Engineer: Which surface does this minibinder cover? The target is an anti-sigma regulatory factor, a Ser/Thr protein kinase from Streptosporangium.

Target sequence: MEEALKAIAVLTEYRYTMDPGFCVLGEKWIPRATKNVASARRFVRDLAADWNTAEDTQEIAELLTSELVTNAIAYGAADIPATSTIRITVGRDGEMMTVDVYDSCTAIPRLRRATHMEISGRGLPIVKDLSHNWGWTLNPYGKSVWFQLVAWP

Starting binder: NEVDSEKYYKVIFRLKGKDPEAGVILYIPKPGGISEKEKKRIAKLLKEIEKAVKKEDWEKAFALYEKIK

Modelled complex:
């Protein structure tokens, strides 16, 4: 392992990991269009209800999913072919529920300050306020934004 | 969409002391067959990404990652 990669890893105090106990509760692919945000909300809301999550988890998960999916559509639609899709994955690891919103397009994310500040700024602040953890995953094939809730204390 | 763990390192940044904690997960190509010059370039970019993440400058962090992949 290269020394620079080891040095960067040491600088990180906390690590997000998916351990062997992680279980996918459901996965849904939707076309990149605003009319599909309601379907994404229902998917997450219904899963949270079916799995007996804690008080307010259902409403919070639905709200945050709506914000992340709307954000993904807004930025993708401006710069990405209409054939791209959005994947929503809901998983459980112990007491934690994770909702991951993955944009399967290969284009660079366009979080421009002057033109798109309102959209990105509104969605991310509420995710930071209501989630237990949140973050980004970047890989060569696309990107995701995810949040975690203590859904089964 | 699947990331091949044999071809990529998983690098995780977490913001210390934040509540909620913010995290960034990066998949970085393993350096097999990469010149020492290219390894040094990637290492420098990863340090710049860490600085951007610590400042929550996500746009800069994403732009820097594009120079790696």
């Amino acid at each position: 392992m290269e020394e620079a990669l080891k040095a960067i890893a040491v600088l990180t105090e906390y690590r997000y990991t998916m351990d062997p106990g992680f279980c996918v509760l459901g996965e849904k692919w939707i076309p990149r269009a605003t009319k599909n945000v309601a379907s994404a909300r229902r998917f997450v809301r219904d899963l949270a209800a079916d799995w007996n999550t804690a008080e307010d988890t259902q409403e919070i998960a639905e709200l945050l999913t709506s914000e992340l999916v709307t954000n993904a559509i807004a930025y993708g639609a401006a710069d990405i072919p209409a054939t791209s899709t959005i994947r929503i994955t809901v998983g459980r690891d112990g007491e934690m529920m994770t909702v991951d919103v993955y944009d399967s397009c290969t284009a660079i994310p366009r979080l421009r300050r002057a033109t798109h500040m309102e959209i990105s700024g509104r969605g991310l602040p509420i995710v930071k306020d209501l989630s237990h953890n949140w973050g980004w995953t970047l890989n060569p094939y696309g990107k995701s934004v995810w949040f975690q809730l203590v859904a089964w204390p | 969409n699947e990331v091949d763990s044999e071809k990529y390192y998983k690098v995780i940044f977490r913001l210390k002391g934040k509540d909620p904690e913010a995290g960034v997960i990066l998949y970085i190509p393993k350096p097999g067959g990469i010149s020492e010059k290219e390894k040094k370039r990637i290492a420098k970019l990863l340090k710049e990404i860490e600085k951007a993440v610590k400042k929550e400058d996500w746009e800069k962090a994403f732009a820097l990652y594009e120079k790696i992949k």

Analyst: The site spans several beta strands and the neighbouring helices and loops. All structures and binding effects here come from prediction, not from laboratory measurement. Each design is built on and compared with the best so far, the incumbent.

Engineer: What does E50K do in the binder's first helix?

Analyst: Predicted binding is essentially unchanged, so the start remains the incumbent. Neither version can be placed reliably on the target, leaving no contacts by which to judge the charge reversal.

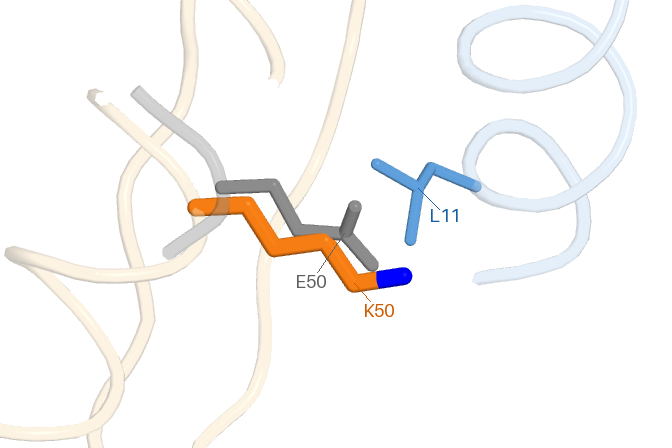
E50K near target Leu11, with the old side chain gray, the new one orange and target residues blue. These views use one predicted model apiece and draw its polar contacts as dashes; a bond that most other predictions lack is treated as absent in the text.

Engineer: And N1Q+L26I?

Analyst: This design scores above the start and becomes the incumbent. A defined pose emerges, with the binder's terminal Gln1 against target Tyr141 and Ile26, in its second strand, against target Leu138. Beta-branched isoleucine may steady that strand, but either mutation could be responsible.

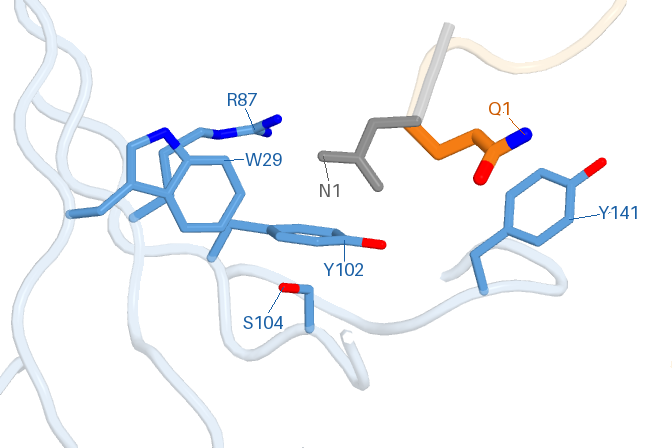
N1Q with target Tyr141, Tyr102 and Ser104.

Engineer: What about Y27F+I28F+E66R?

Analyst: Predicted binding is greatly reduced, and the pose becomes uncertain. In the incumbent's second strand, Tyr27 lies against target Thr137 and Asn139, and Ile28 meets target Leu5; binder Glu66 has no stable contact. Losing the hydroxyl or crowding position 28 could disturb the strand's fit.

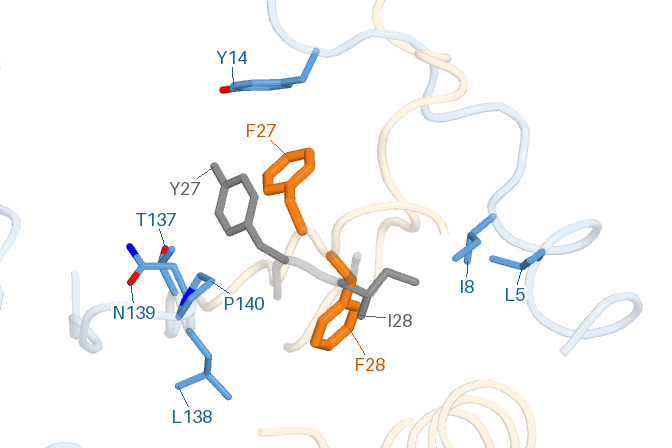
Y27F+I28F laid onto the incumbent's pose, with target Leu5, Thr137 and Asn139.

Engineer: How does S5Q+E6Y+F62W fare?

Analyst: It scores far below the incumbent, with no reliable placement. Binder loop residues Ser5 and Glu6 have no lasting target partners, but Phe62, in the second helix, rests on target Trp136 and Leu138. Tryptophan may be too large there.

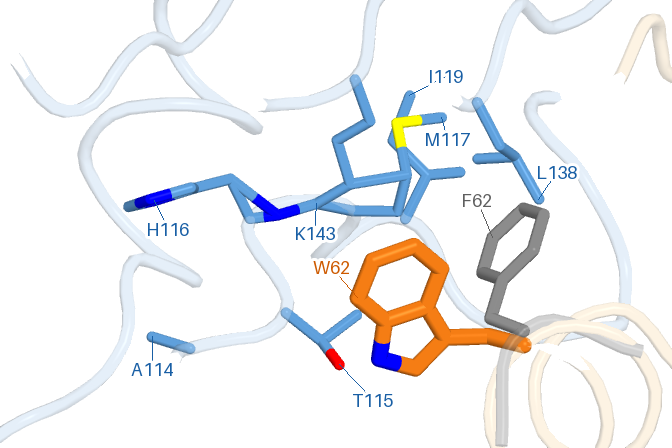
F62W superimposed on the incumbent's pose, near target Leu138 and Met117.

Engineer: And K40T+F62Y?

Analyst: The modelled interaction gets much weaker and loses its defined pose. Binder Lys40, in the first helix, has no steady contact to lose. Tyrosine adds a hydroxyl to the ring beside target Trp136 and Leu138, perhaps unwelcome among greasy groups, though threonine could also unsettle its helix.

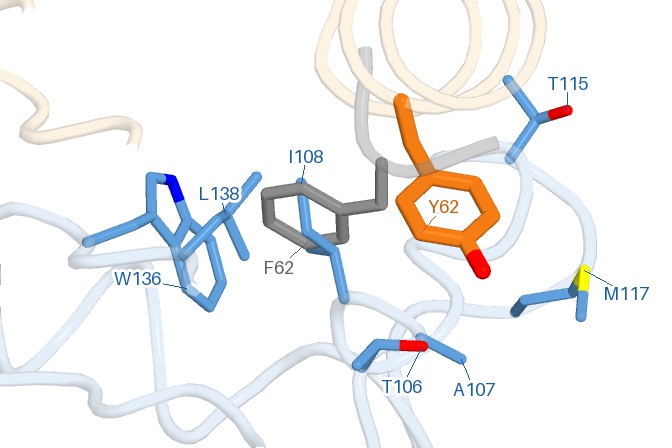
F62Y with target Trp136, Leu138 and Ile108.

Engineer: What comes of I12F+A22S+W58F?

Analyst: Predicted binding is improved, and all three mutations carry forward. Binder loop residue Ser22 keeps alanine's packing on target Trp134 and adds a hydrogen bond to its backbone. In the second helix, the smaller Phe58 retains target Trp134 and Trp136 while trading Gly121 for Leu124. First-strand Phe12 grazes target Val10, where isoleucine has no steady partner.

The pose also shifts. Binder Tyr9, Leu15 and Val24 gain packing on target Ile8, Trp134 and Leu138 respectively, while binder Pro20 and Glu21 let go of Trp134. No single mutation can take the credit.

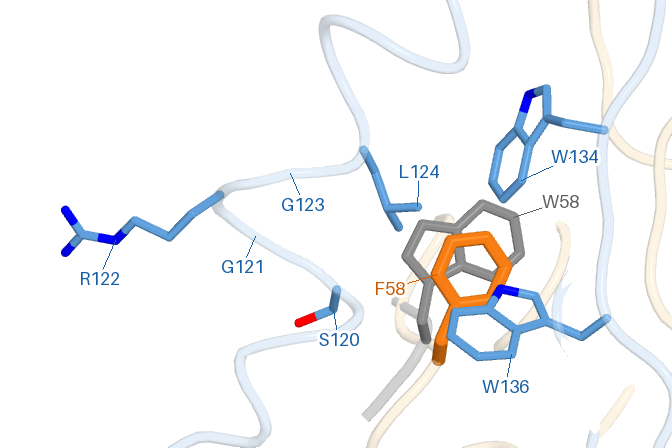
W58F with target Gly121, Leu124, Trp134 and Trp136.

Engineer: What happens with L15D+I25Y+E66M?

Analyst: It is predicted to be very harmful, leaving no dependable pose. Aspartate puts a charge where the binder's loop leucine covers target Trp134. Binder Ile25 pairs its backbone with target Trp136 and Leu138 and sits against Thr137 and Trp146, so a bulky tyrosine may disrupt the strand pairing. Binder Glu66 only brushes target Thr106.

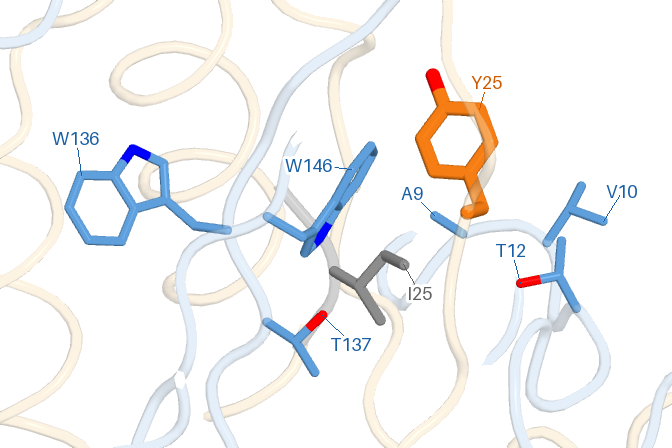
I25Y laid onto the incumbent's pose, with target Trp136, Thr137 and Trp146.

Engineer: And I26A+E56L?

Analyst: This pair is predicted to diminish binding sharply, and placement becomes unreliable. Alanine removes most of the side chain that meets target Leu138, and leucine cannot keep the salt bridge from binder loop residue Glu56 to target Lys128. Either loss could matter.

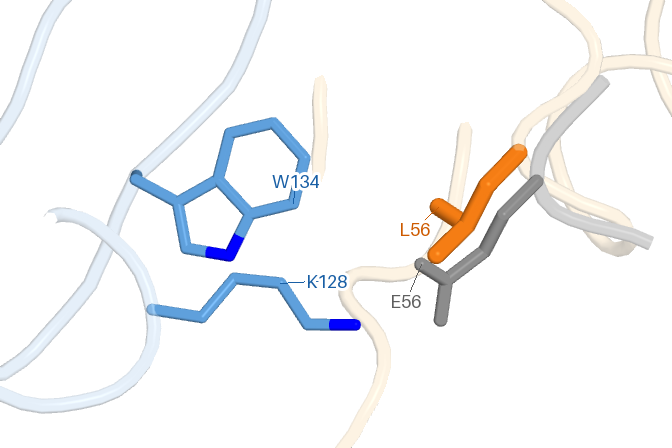
E56L overlaid on the incumbent's pose, with target Lys128 and Trp134.

Engineer: What does K39R do in the first helix?

Analyst: It scores far below the incumbent. Lysine skims target Met1 and Ala4, whereas arginine settles on target Leu5, and binder Val24 loses target Leu138. The charge is preserved, and these small contact changes do not explain so large a drop.

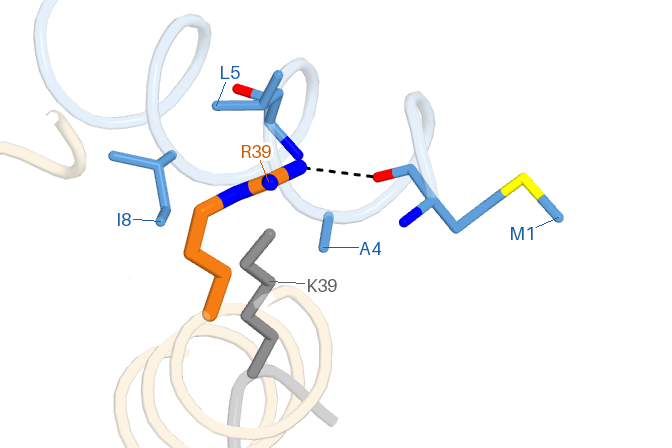
K39R with target Met1, Ala4, Leu5 and Ile8.

Engineer: How about Y8L+S22V+Y65L?

Analyst: Predicted binding is heavily reduced, with no settled pose. The incumbent's first-strand Tyr8 meets target Pro140, and its second-helix Tyr65 covers target Leu138 and Asn139. Leucines may not replace those broad rings, and valine lacks the hydroxyl that bonds to target Trp134.

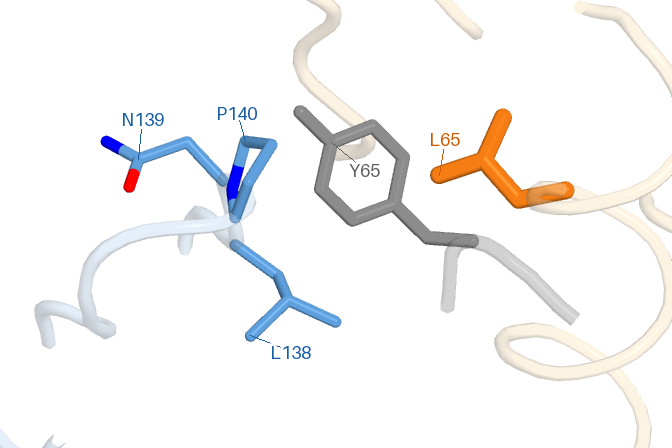
Y65L with target Leu138, Asn139 and Pro140.

Engineer: And D19G, in the loop between the binder's strands?

Analyst: It is predicted to boost binding greatly, giving a new incumbent. Aspartate only grazes target His132 and Asn133, whereas glycine forms a backbone-to-backbone hydrogen bond with His132. Binder Lys16 now bonds through its backbone to target Trp134, and binder Lys18 bonds to target Asp129's backbone and leans on His132, although binder Val24 loses target Leu138. Glycine's flexibility probably lets the loop lie closer, and shedding a negative charge near Asp129 may help too.

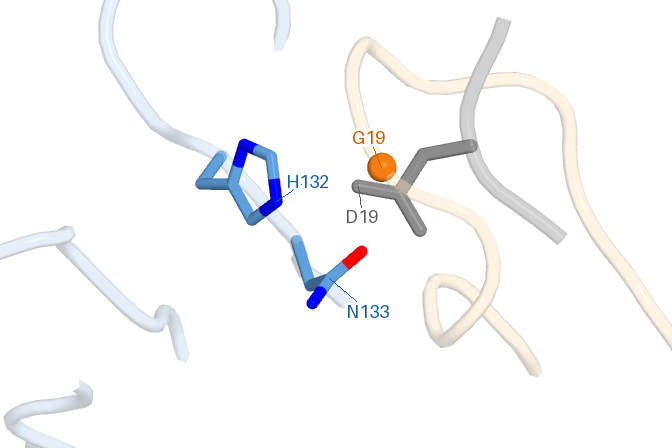
D19G with target His132 and Asn133.

Engineer: What about I26N+E36W?

Analyst: The modelled interaction becomes far weaker, with no trustworthy pose. Polar asparagine seems a poor substitute for isoleucine against target Leu138. However, tryptophan also adds bulk where the first helix's Glu36 meets target Met1, so the cause is unresolved.

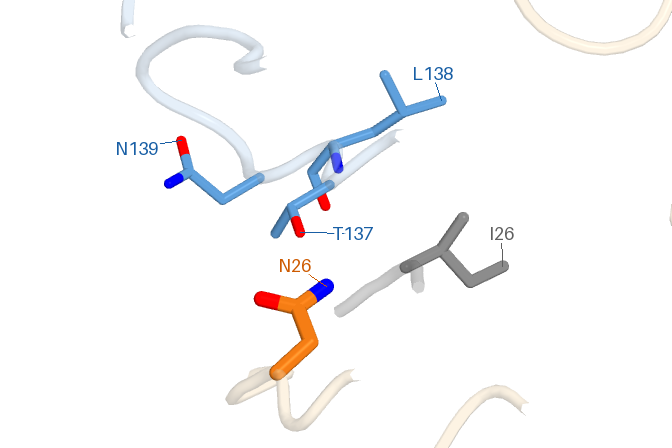
I26N laid onto the incumbent's pose, with target Thr137, Leu138 and Asn139.

Engineer: And E2N, near the binder's amino terminus?

Analyst: It is predicted to be harmless but no real help, so the incumbent stays. Glutamate's faint contact with target Tyr141 disappears, as does the packing of binder Lys40 and Leu46 on target Met1 and Ile8. These contacts appear to contribute little.

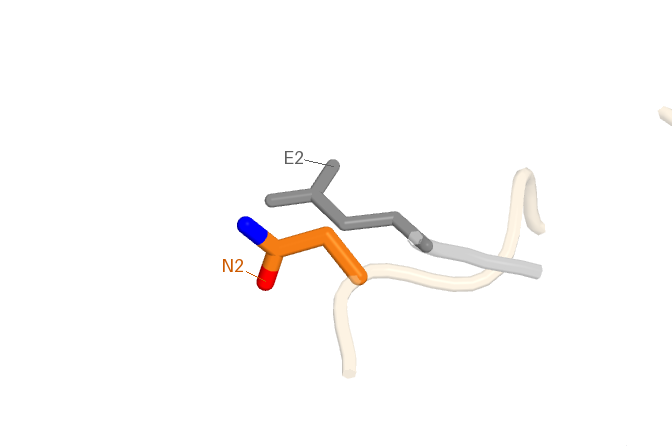
E2N, with no target residue close enough to draw.

Engineer: How does F12Y+E59R+F62I compare?

Analyst: It scores far below the incumbent. Binder position 12 exchanges packing on target Arg15 for glancing contacts with Thr12 and Tyr14. In the second helix, position 59 trades target Leu111 for a salt bridge with Glu118, while Ile62 keeps phenylalanine's partners. The pose shifts, and binder Leu15, Lys16 and Lys18 lose contacts with target Trp134 and Asp129, which may outweigh the new bridge.

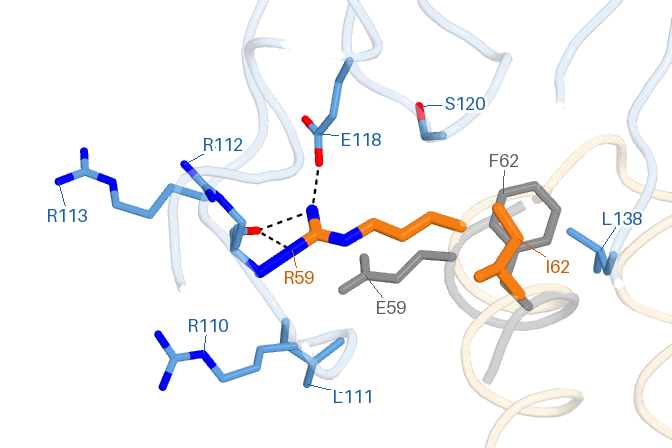
E59R+F62I with target Leu111, Glu118 and Leu138.

Engineer: What does L15W+K69F give?

Analyst: Predicted binding is much reduced. Binder Trp15 still meets target Trp134, while the terminal residue swaps a hydrogen bond to target Thr106 for packing on Pro140. The binder shifts and gains some contacts, but its Lys16 and Ser22 lose backbone hydrogen bonds to target Trp134 and Asn133, suggesting a poorer loop fit.

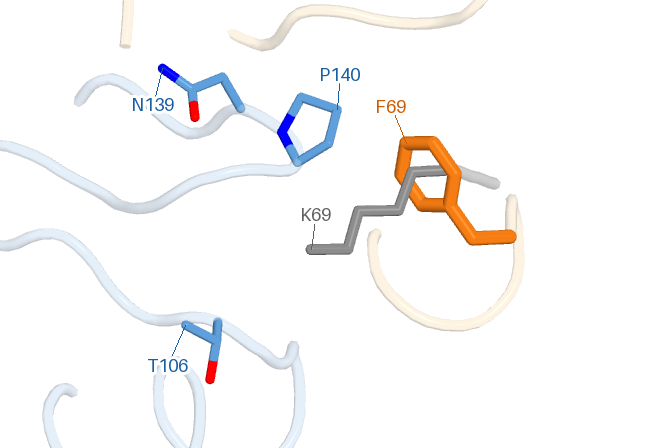
K69F with target Thr106, Asn139 and Pro140.

Engineer: And Y9N+S22V+E36R?

Analyst: Together they are predicted to be strongly harmful. Binder positions 9 and 36 go from packing on target Thr12 and Met1 to scarcely reaching them. Binder Val22 stays against target Trp134 but loses serine's hydrogen bonds. The shifted pose adds packing on target Trp146 and a backbone bond from binder Glu21 to Trp134, apparently too little to offset contacts lost by binder Leu15, Lys16 and Lys18.

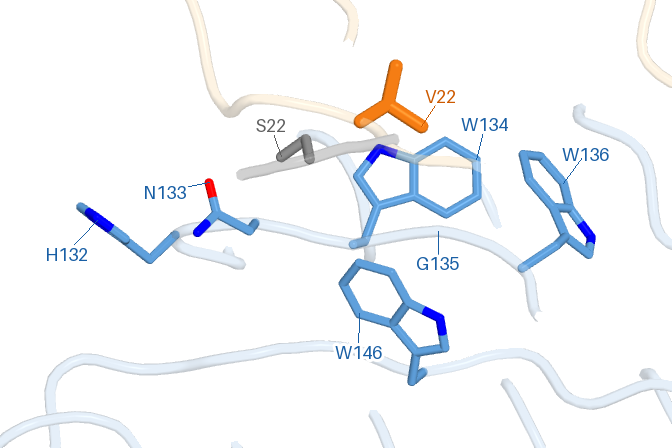
S22V with target Asn133, Trp134 and Trp146.

Engineer: Which design is best overall?

Analyst: The one carrying N1Q+I12F+D19G+A22S+L26I+W58F, which scores far above the start and has a confidently predicted interface.

Its sequence is: QEVDSEKYYKVFFRLKGKGPESGVIIYIPKPGGISEKEKKRIAKLLKEIEKAVKKEDFEKAFALYEKIK

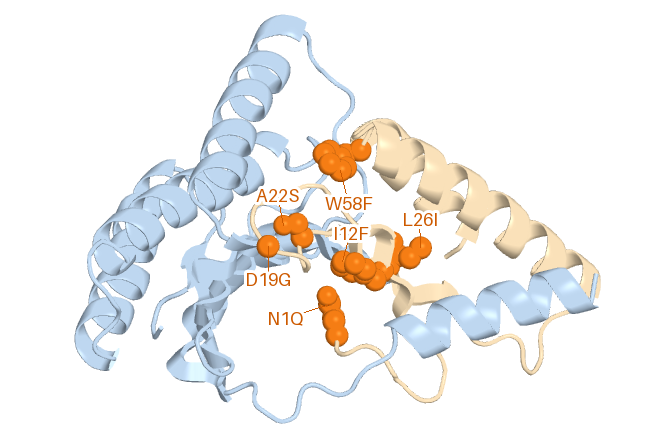
The final complex, with the target pale blue, the binder pale orange and side chains that differ from the start as orange spheres.

Engineer: So what does this target want from a binder?

Analyst: The predictions favor a strand, binder Gly23 to Tyr27, that pairs its backbone with target Trp134, Trp136 and Leu138. Hydrophobic binder side chains cover those same residues: Leu15, Ile26, Phe58, Phe62 and Tyr65. They also favor a close-fitting binder loop, with glycine at 19 and a small hydrogen-bonding serine at 22, and an acidic Glu56 facing target Lys128.

Among the gains, only Gly19 is isolated, and among the losses, only arginine at binder position 39. More tentatively, since these mutations come in groups, the predictions disfavor charge or extra bulk at binder position 15, valine at 22, tyrosine at 25, small or polar residues at 26, and replacing Phe62. New contacts elsewhere do not appear to compensate for loosening the loop's hold around target Trp134.